The target was a bacterial peptidyl-prolyl cis-trans isomerase, with the sequence: MRTSVRYFVILSLSGLLFSCSNVADNGASNATPETEDQKILNALGQALAQNVLGADLSEEELGFVQRGLTDAVLGQDALVPLDEYGPQIQGFMQQRMASAADDELALANAFMEEQASVDGAERTESGIVIQEITPGSGPSPSAEDTVQVHYHGTLRDGTVFDSSVDRGEPTTFPLTGVIPCWTEGLQHIGVGGKSRLVCPPDLAYGPQGSPGIPGNSALVFEVELLEIVEN

The starting minibinder had the sequence: MTEEEFFEIVGEYLDLEKFTEEQKEALKEIYKELVENVDPEIKEENLAVIGYQLQVAIALELGIYASPEIGMKLFKLTNKLLEKARE

Predicted complex (target, then binder):
Amino acid sequence: MRTSVRYFVILSLSGLLFSCSNVADNGASNATPETEDQKILNALGQALAQNVLGADLSEEELGFVQRGLTDAVLGQDALVPLDEYGPQIQGFMQQRMASAADDELALANAFMEEQASVDGAERTESGIVIQEITPGSGPSPSAEDTVQVHYHGTLRDGTVFDSSVDRGEPTTFPLTGVIPCWTEGLQHIGVGGKSRLVCPPDLAYGPQGSPGIPGNSALVFEVELLEIVEN
Amino acid sequence: MTEEEFFEIVGEYLDLEKFTEEQKEALKEIYKELVENVDPEIKEENLAVIGYQLQVAIALELGIYASPEIGMKLFKLTNKLLEKARE
């Protein structure tokens, strides 16, 4: 295994030094971002977190990662030799993410069973849990159709990973290009309808996951079918 | 998997003409890491972790991380790359 760790963002900074003695305890700001730049910097932190979300880091373990980041960005001496430990990062992350995904599968399966027992919910043969929120009056799409939707997607703990509703504009998807849960699940919704889809991991992103979605996550969507788009 | 095959697969999901030469060079480095780390005997749990890391690397190097449509494309793209690299 080669020593290059190219899956992490490398930042080069050049700028003016200000008097920064005796700054924050853990190097993190407690202030809510208010300016446009502060919001962009907070978003950068969230983007960088995608590299570590699947490793199930404790608060203490995150502290070591934060310290390494802070020291490197601020040009402080490294607490450990990167040439010795850098090559070990990939194997460490691989073990942690695989272990975390195994643990999450059990929790996702329990969540699917709980969601299937909710009044008004029905479970498909494939394992999707569907609950009608608003009946549709129009036709349902087929697996080959392109649809326009509003959707709101969360993890089982309520964490939003994606939402057209939050962006304020609908999104168009070919059903051949989405996760299997959507390909099948939207066929249960008529145009004008809204349903809650609870996707088991194997009909979503599986043990691999996706940025913002840990391995073996069950996903919760509220999907409103606005239109079946003609080719 | 050859470098040409890698870029052909990427081009099925992403518009390569919109990327700078620096971004294409970053993709070449990602290709090299992919073929170095994936072989036919790789365990499924390790393959899944590499797939996640591949999604993150592509998104970060290309600055395309924020789109929900791109997230689904990245998942399908990386699955196809992993299948090909495993052959």
């Amino acid at each position: 295994m080669r020593t290059s760790v190219r899956y992490f963002v490398i930042l080069s900074l050049s700028g003016l030094l200000f008097s920064c003695s005796n700054v924050a305890d853990n190097g993190a700001s407690n202030a809510t971002p208010e300016t446009e730049d502060q919001k962009i910097l907070n978003a950068l932190g969230q983007a960088l977190a995608q590299n570590v979300l699947g490793a199930d880091l404790s608060e203490e373990e995150l502290g070591f990662v934060q310290r390494g980041l802070t020291d490197a960005v601020l040009g402080q001496d490294a607490l450990v030799p990167l040439d010795e430990y850098g090559p070990q990062i990939q194997g460490f992350m691989q073990q942690r993410m695989a272990s975390a995904a195994d643990d999450e599968l059990a929790l996702a399966n329990a969540f699917m069973e709980e969601q299937a027992s909710v009044d008004g919910a029905e479970r498909t043969e494939s394992g999707i849990v569907i609950q009608e929120i608003t009946p549709g009056s129009g036709p349902s799409p087929s697996a080959e159709d392109t649809v326009q939707v509003h959707y709101h997607g969360t993890l089982r703990d309520g964490t939003v990973f994606d939402s057209s509703v939050d962006r304020g504009e609908p999104t168009t998807f070919p059903l051949t290009g989405v996760i299997p849960c959507w390909t099948e699940g939207l066929q249960h919704i008529g145009v004008g309808g809204k349903s809650r889809l609870v996707c088991p991991p194997d009909l979503a992103y599986g043990p691999q996951g996706s940025p913002g979605i840990p391995g073996n996550s069950a996903l919760v969507f509220e999907v409103e079918l606005l239109e079946i788009v003609e080719n | 998997m050859t470098e040409e095959e890698f870029f052909e697969i990427v081009g099925e999901y992403l518009d390569l003409e919109k990327f700078t030469e620096e971004q294409k060079e970053a993709l070449k480095e990602i290709y090299k890491e992919l073929v170095e780390n994936v072989d036919p005997e790789i365990k499924e749990e390790n393959l899944a972790v590499i797939g996640y890391q591949l999604q993150v690397a592509i998104a970060l190097e290309l600055g395309i991380y924020a789109s929900p449509e791109i997230g689904m494309k990245l998942f399908k793209l990386t699955n196809k790359l992993l299948e090909k690299a495993r052959e």

Every structure and effect described here came from computational prediction rather than measurement.

By the model's reckoning, the E61R variant was a weaker binder than its parent, the starting design. The substitution reversed a charge in binder helix 3. Neither sequence was placed reliably on the target, so no contact could explain the difference, and the parent was retained.

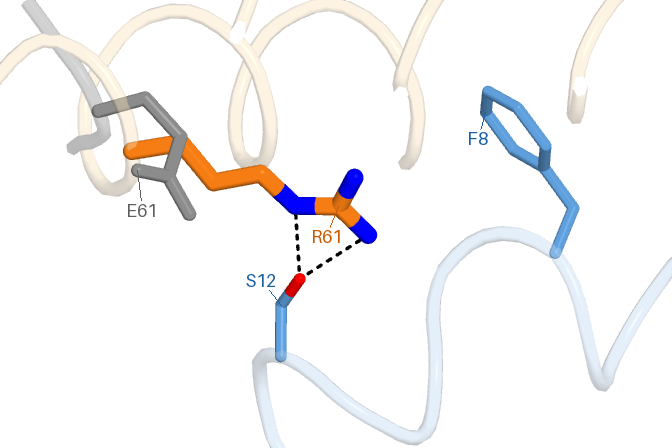
E61R near target Phe8 and Ser12 (blue), with the old side chain in gray, the new one in orange and the parent laid onto the variant's pose. Each close-up shows one of several predicted models, with close polar atoms joined by dashes; the text counts only contacts that most of the models share.

Once Y52A/K76R was introduced, the predicted interaction weakened. Helix 3 lost an aromatic ring, while helix 4 exchanged one positive side chain for another. The binding mode remained uncertain, leaving the cause unknown, and neither substitution was kept.

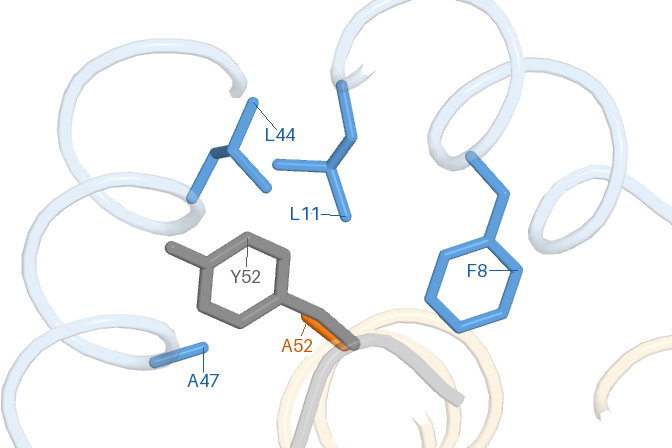
Y52A near target Phe8, Leu11, Leu44 and Ala47, with the parent laid onto the variant's pose.

With E29K/E36R/N79Y in the sequence, affinity was expected to be lower. Two acidic residues in helix 2 became basic, and an amide in helix 4 became aromatic. Again there was no dependable interface to interpret, and the starting design remained the parent.

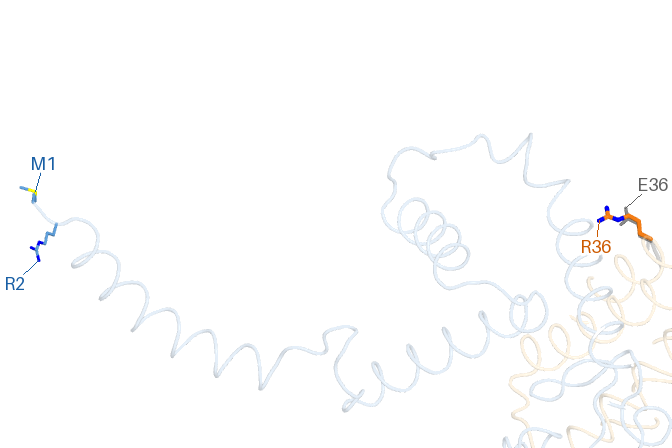
E36R near target Met1 and Arg2.

With I30W/A48V, the binder appeared in the model to bind less tightly. Both substitutions added hydrophobic bulk, in helices 2 and 3 respectively, without producing a well-defined complex. The pair was dropped.

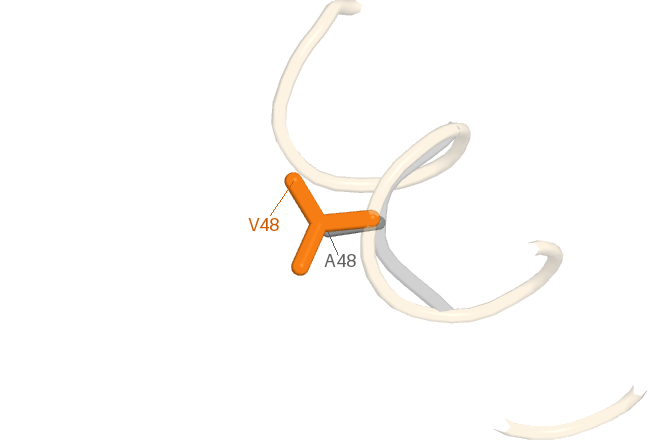
A48V, with the parent laid onto the variant's pose and no target residue close enough to be drawn.

Set against the parent, the M72Y variant was predicted to bind more tightly. Whereas the methionine design had no settled position, binder Tyr72 in helix 4 rested against target Val178, Ile179, Pro180 and Tyr205. A rigid ring plausibly fitted this largely nonpolar patch better than a flexible chain did. The variant became the parent.

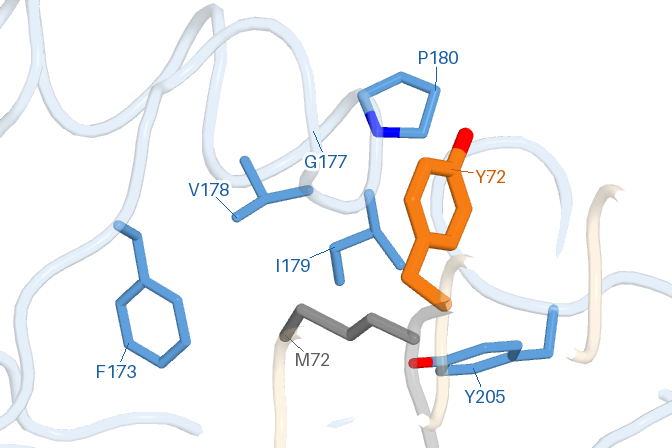
M72Y with target Phe173, Gly177, Val178, Ile179, Pro180 and Tyr205.

After Y52F, computed affinity was greatly reduced. Binder Tyr52 in helix 3 had hydrogen-bonded to the backbone of target Gln50 while lying against target Met97 and the loop from Gln208 to Pro211. Removing only the hydroxyl left the binder without a reliable placement, suggesting that this site needed a polar group as well as a ring. Tyrosine was retained.

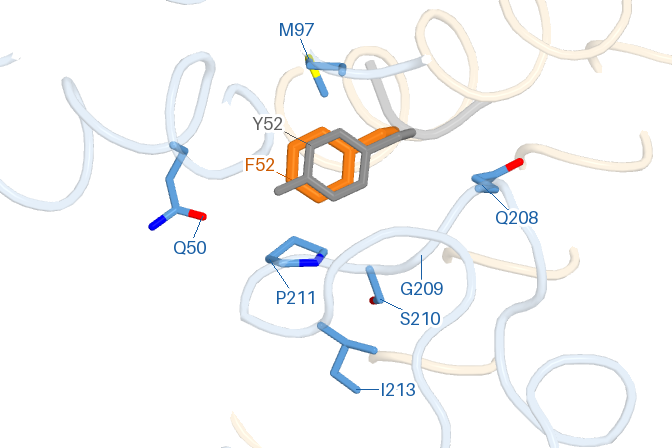
Y52F with target Gln50, Met97, Gln208 to Pro211, and Ile213.

The model rated the Y72V variant about as good a binder as the parent. Binder Val72 still touched target Val178 but no longer reached Ile179, Pro180 or Tyr205. Elsewhere, binder Pro68 met target Asp162, and binder Lys76 gained a hydrogen bond to the backbone of target Thr176. These additions may have offset the smaller footprint, and an aromatic ring was evidently not essential. With no clear gain, the parent kept Tyr72.

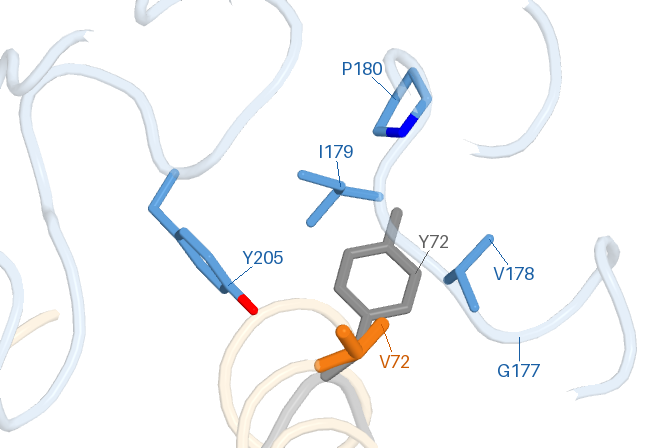
Y72V with target Gly177, Val178, Ile179, Pro180 and Tyr205.

Once E45Q/S67T was introduced, the modelled interaction strengthened greatly. In the binder loop before helix 4, Ser67 had made no lasting contact, whereas Thr67 lay against target Phe173, plausibly helped by its extra methyl group. Nearby, binder Tyr65 gained packing and a hydrogen bond with target Asp162, and binder Ala66 reached target Pro211. In helix 3, binder Gln45 gave up the contact Glu45 had made with target Ala98. Binder Tyr52 also left target Pro211, and binder Gln55 lost its hydrogen bond to target Ser210. A better-seated loop was a likely explanation, although neither substitution was tested alone. Both were carried forward.

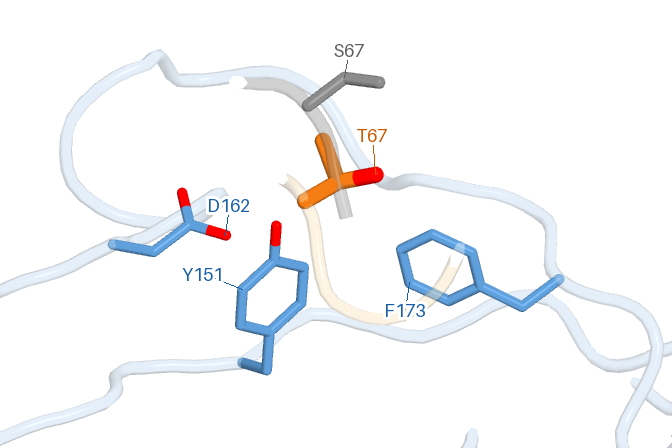
S67T with target Tyr151, Asp162 and Phe173.

With V49F/T67V/L74M in the sequence, affinity was expected to be much lower. Binder Val49 had sat against Gln94, Met97 and Ala98 of a target helix; the larger Phe49 met Gln90, Met93, Gln94 and Met97 on that helix, and the binder shifted. Binder position 67 lost target Phe173, and position 74 lost its glancing contact with target Pro211. Despite some new packing elsewhere, the hydrogen bonds from binder Gln55 to target Gln208 and from binder Tyr65 to target Asp162 disappeared. Added bulk or loss of the threonine hydroxyl could have unseated the binder, and the set was discarded.

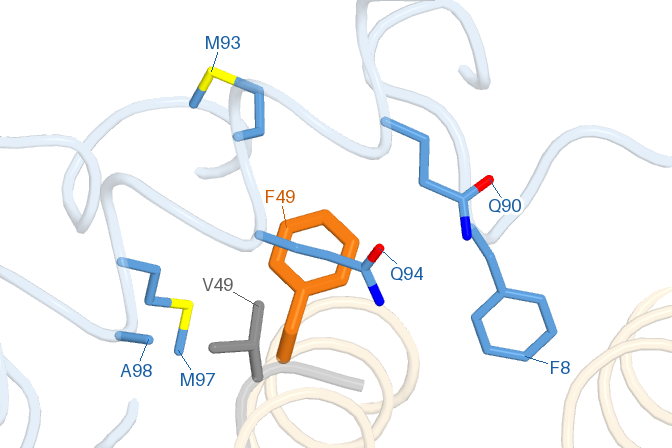
V49F with target Phe8, Gln90, Met93, Gln94, Met97 and Ala98.

With L34A/A66L, the binder appeared in the prediction to bind far less tightly. Shortening binder Leu34 in helix 2 removed its contact with target Val9, while binder Leu66 touched target Pro211 as alanine had. The binder moved, breaking the bond between its Tyr65 and target Asp162 and losing contacts with target Val5 and Ala47. Lost packing, a crowded loop or both may have been responsible. The parent stood.

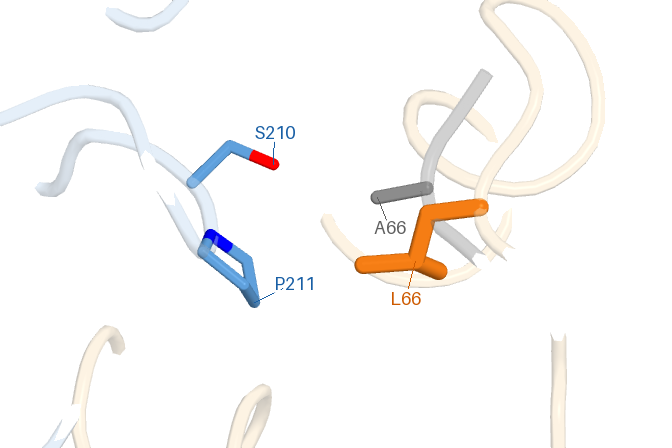
A66L with target Ser210 and Pro211.

Compared with the parent, the E33P/Y72H variant was predicted to bind much more weakly. Binder Glu33 had touched target Val5, and binder Tyr72 had covered target Val178, Ile179 and Pro180, but the variant could not be positioned with confidence. Proline may have disrupted helix 2, and the more polar histidine may have suited the nonpolar patch poorly. Neither was kept.

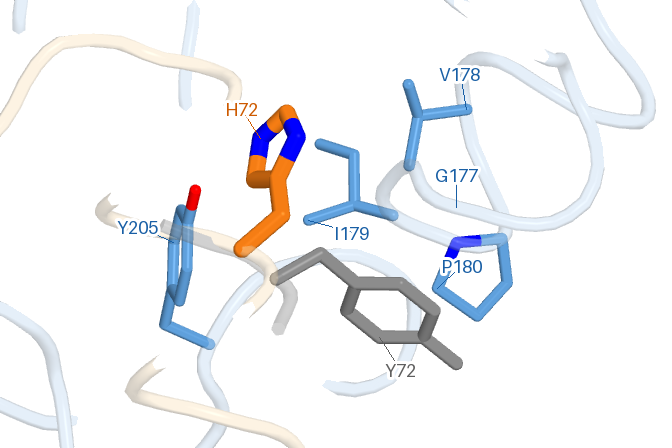
Y72H with target Gly177, Val178, Ile179, Pro180 and Tyr205.

After E33F/Y52R, predicted affinity was sharply reduced. In the parent, binder Glu33 met target Val5, while binder Tyr52 bonded to the target Gln50 backbone and lay against target Met97 and Ser210. No dependable complex emerged for the variant, which was dropped. A flexible, charged arginine may have been a poor replacement for the ring, although its effect could not be separated from that of E33F.

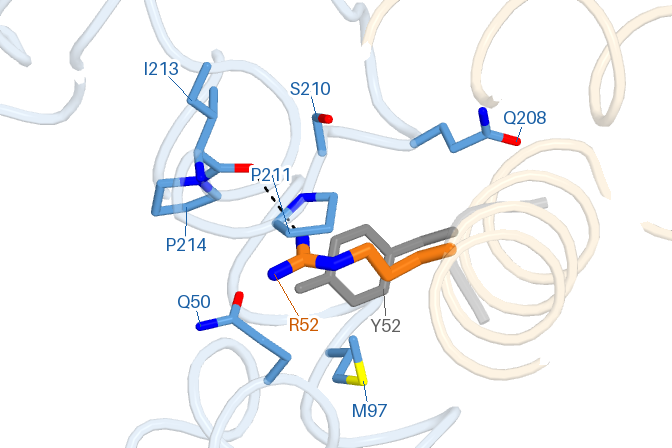
Y52R with target Gln50, Met97, Gln208, Ser210, Pro211, Ile213 and Pro214.

By the model's estimate, the V49F/V56R/Y72K variant was a far weaker binder than the parent. Each replaced binder residue had supplied packing: Val49 against the target helix around Met97, Val56 against target Gln50 and Pro211, and Tyr72 against target Val178 to Pro180. The binding mode became uncertain, perhaps because these surfaces could not accommodate the added bulk and charge. The parent was retained.

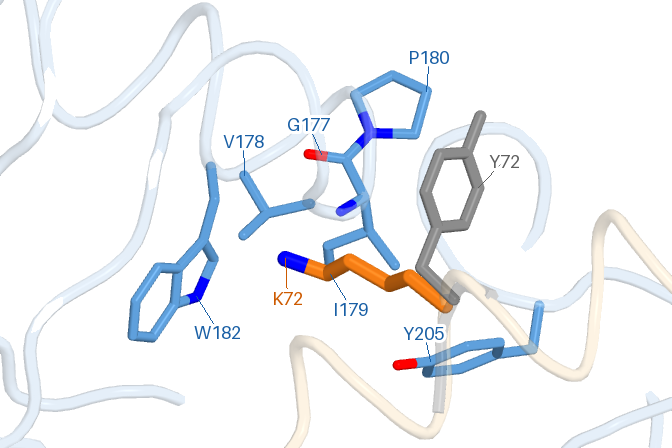
Y72K with target Gly177 to Pro180, Trp182 and Tyr205, the variant being laid onto the parent's pose.

Once A66T was introduced, the computed interaction weakened greatly. Binder Thr66 still touched target Pro211, but neighbouring binder Tyr65 lost its hydrogen bond to target Asp162. Among other rearrangements, binder Gln55 switched its hydrogen bond from target Gln208 to Ser210. This single substitution showed that position 66 was sensitive in its own right, possibly because a branched, polar side chain altered how the loop sat against the target proline. Alanine was kept.

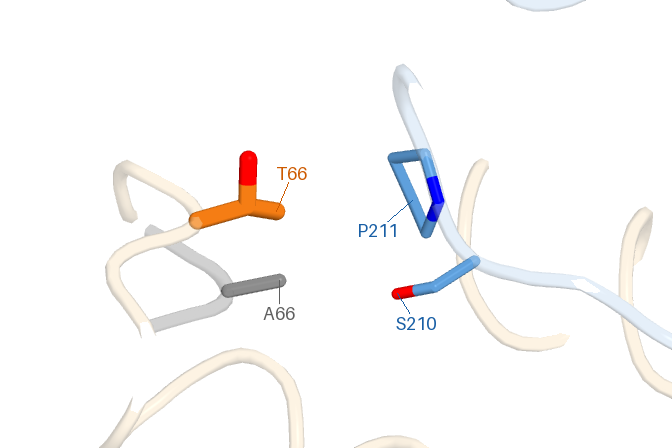
A66T with target Ser210 and Pro211.

With Y52H/F75L in the sequence, affinity was expected to be higher. Binder His52 preserved the packing against target Met97 and Ser210, added contact with target Gln208, and hydrogen-bonded to that residue's backbone instead of the backbone of target Gln50. Binder Leu75 in helix 4 met target Tyr205 and Gln208, as phenylalanine had. Binder Leu74 settled onto target Pro211, while binder Glu33 lost its packing with target Val5. Histidine, like tyrosine, combined a ring with hydrogen bonding, which could explain why it fitted, but the gain could not be assigned to either substitution. This variant became the parent.

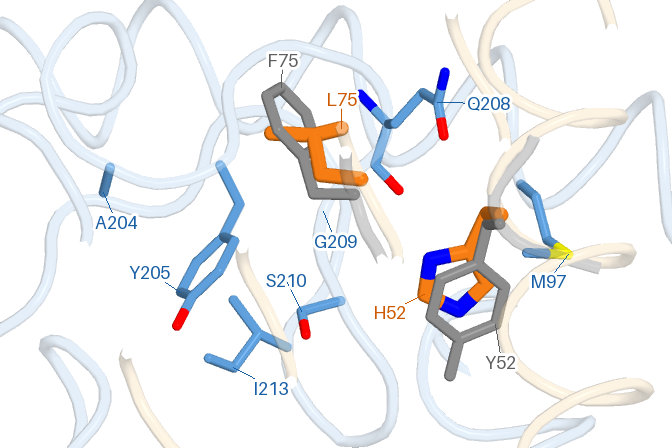
Y52H/F75L with target Met97, Ala204, Tyr205, Gln208, Gly209, Ser210 and Ile213.

With E29I/E69L/L74H, the modelled binder appeared to hold the target far less tightly. Binder Glu69 had lain against target Phe173 and Pro174, and binder Leu74 against target Pro211, whereas binder Glu29 had no persistent partner. The two helix 4 substitutions were therefore the likelier causes, but the variant's placement was too uncertain to confirm this. It was not carried forward.

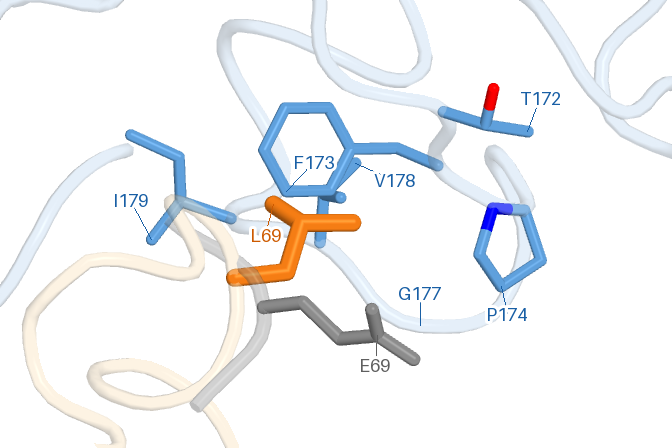
E69L with target Thr172 to Pro174 and Gly177 to Ile179, the variant being laid onto the parent's pose.

Relative to the parent, the Q45A/L60Q/A66P variant was predicted to bind more tightly. Binder Ala45 grazed target Ala98, where glutamine had made no steady contact. Binder Gln60 only brushed target Ala47 and Gln50, replacing leucine's firmer contact with Ala47. Binder Pro66 stayed against target Pro211, while binder Leu74 moved off it. These contacts did not explain the gain. Proline may have stiffened the loop in a favorable shape, but it was not tested alone. All three substitutions were kept.

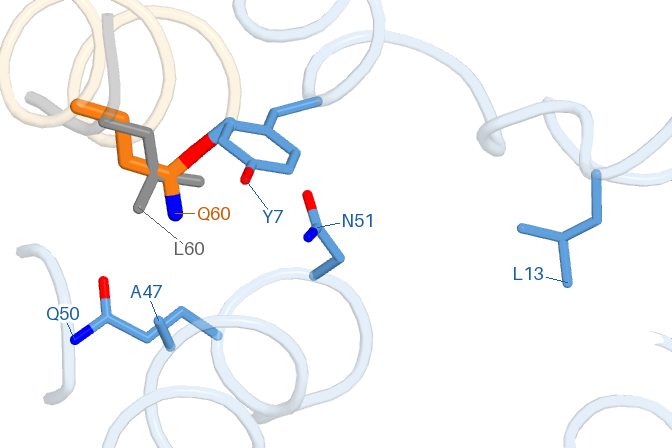
L60Q with target Tyr7, Leu13, Ala47, Gln50 and Asn51.

After E33S/E61M, computed affinity was essentially unchanged. Binder Glu33 had only skimmed target Val5, Ser33 made no stable contact, and neither residue at binder position 61 engaged the target consistently. Both positions thus seemed peripheral, and the parent was retained.

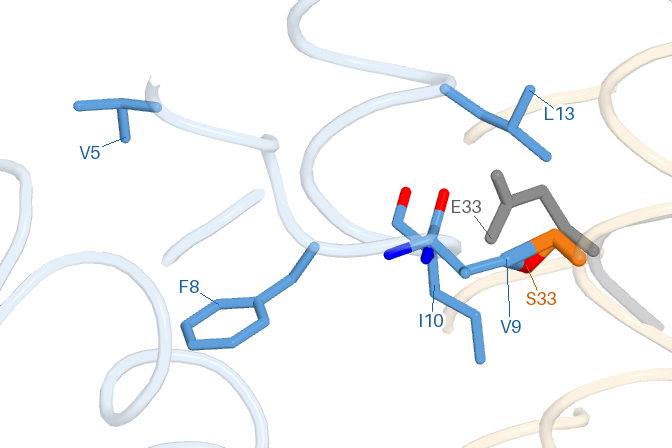
E33S with target Val5, Phe8, Val9, Ile10 and Leu13.

The best design overall carried E45A/Y52H/L60Q/A66P/S67T/M72Y/F75L. It had a confidently modelled interface and was predicted to bind far better than the starting design. Its sequence was: MTEEEFFEIVGEYLDLEKFTEEQKEALKEIYKELVENVDPEIKEANLAVIGHQLQVAIAQELGIYPTPEIGYKLLKLTNKLLEKARE

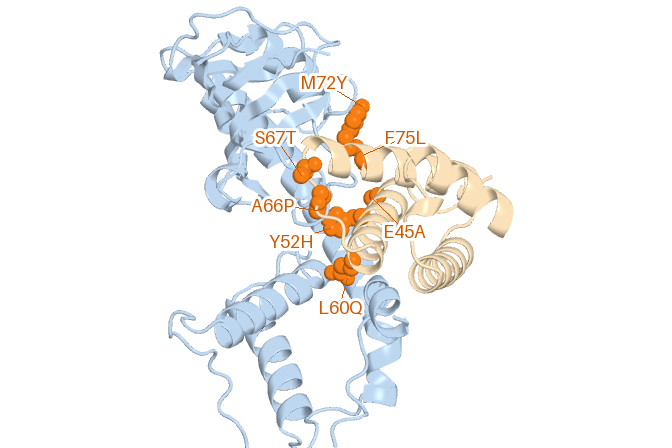
The whole final complex, with the target in pale blue, the binder in pale orange and the side chains that differ from the start as orange spheres.

Taken together, the predictions favored a binder that engaged the target loop from Tyr205 to Pro211 with both helix 3 and helix 4. Target Gln208 was the polar focus, forming hydrogen bonds with binder Gln55, Thr78 and Asn79 and, through its backbone, with binder His52. Position 52 did best with a ring able to hydrogen-bond, either histidine or tyrosine. Compact nonpolar residues supplied the surrounding packing: binder Ala48 on target Pro207 and Gln208, binder Val49 on target Gln94, Met97 and Ala98, and binder Val56 on target Pro211. Binder Gln53 added a hydrogen bond to target Gln94 and contact with target Phe8.

In the connecting loop, the favored arrangement had binder Tyr65 bonded to target Asp162, alanine or proline at position 66 against target Pro211, and threonine at 67 against target Phe173. At the start of helix 4, binder Pro68 nestled among target Tyr151, Phe173 and Trp182 and made a backbone hydrogen bond with target Ile179, while binder Glu69 covered target Phe173 and Pro174. Binder position 72 accepted tyrosine or valine on the nonpolar patch around target Val178, and position 75 accepted leucine or phenylalanine against target Tyr205.

The clearest things to avoid, from single substitutions, were phenylalanine at binder position 52, threonine at 66 and methionine at 72. The predictions also disfavored phenylalanine at 49, arginine at 52 or 56, leucine at 66 or 69, valine at 67, histidine or lysine at 72, and histidine at 74, although each of these was seen only alongside other substitutions.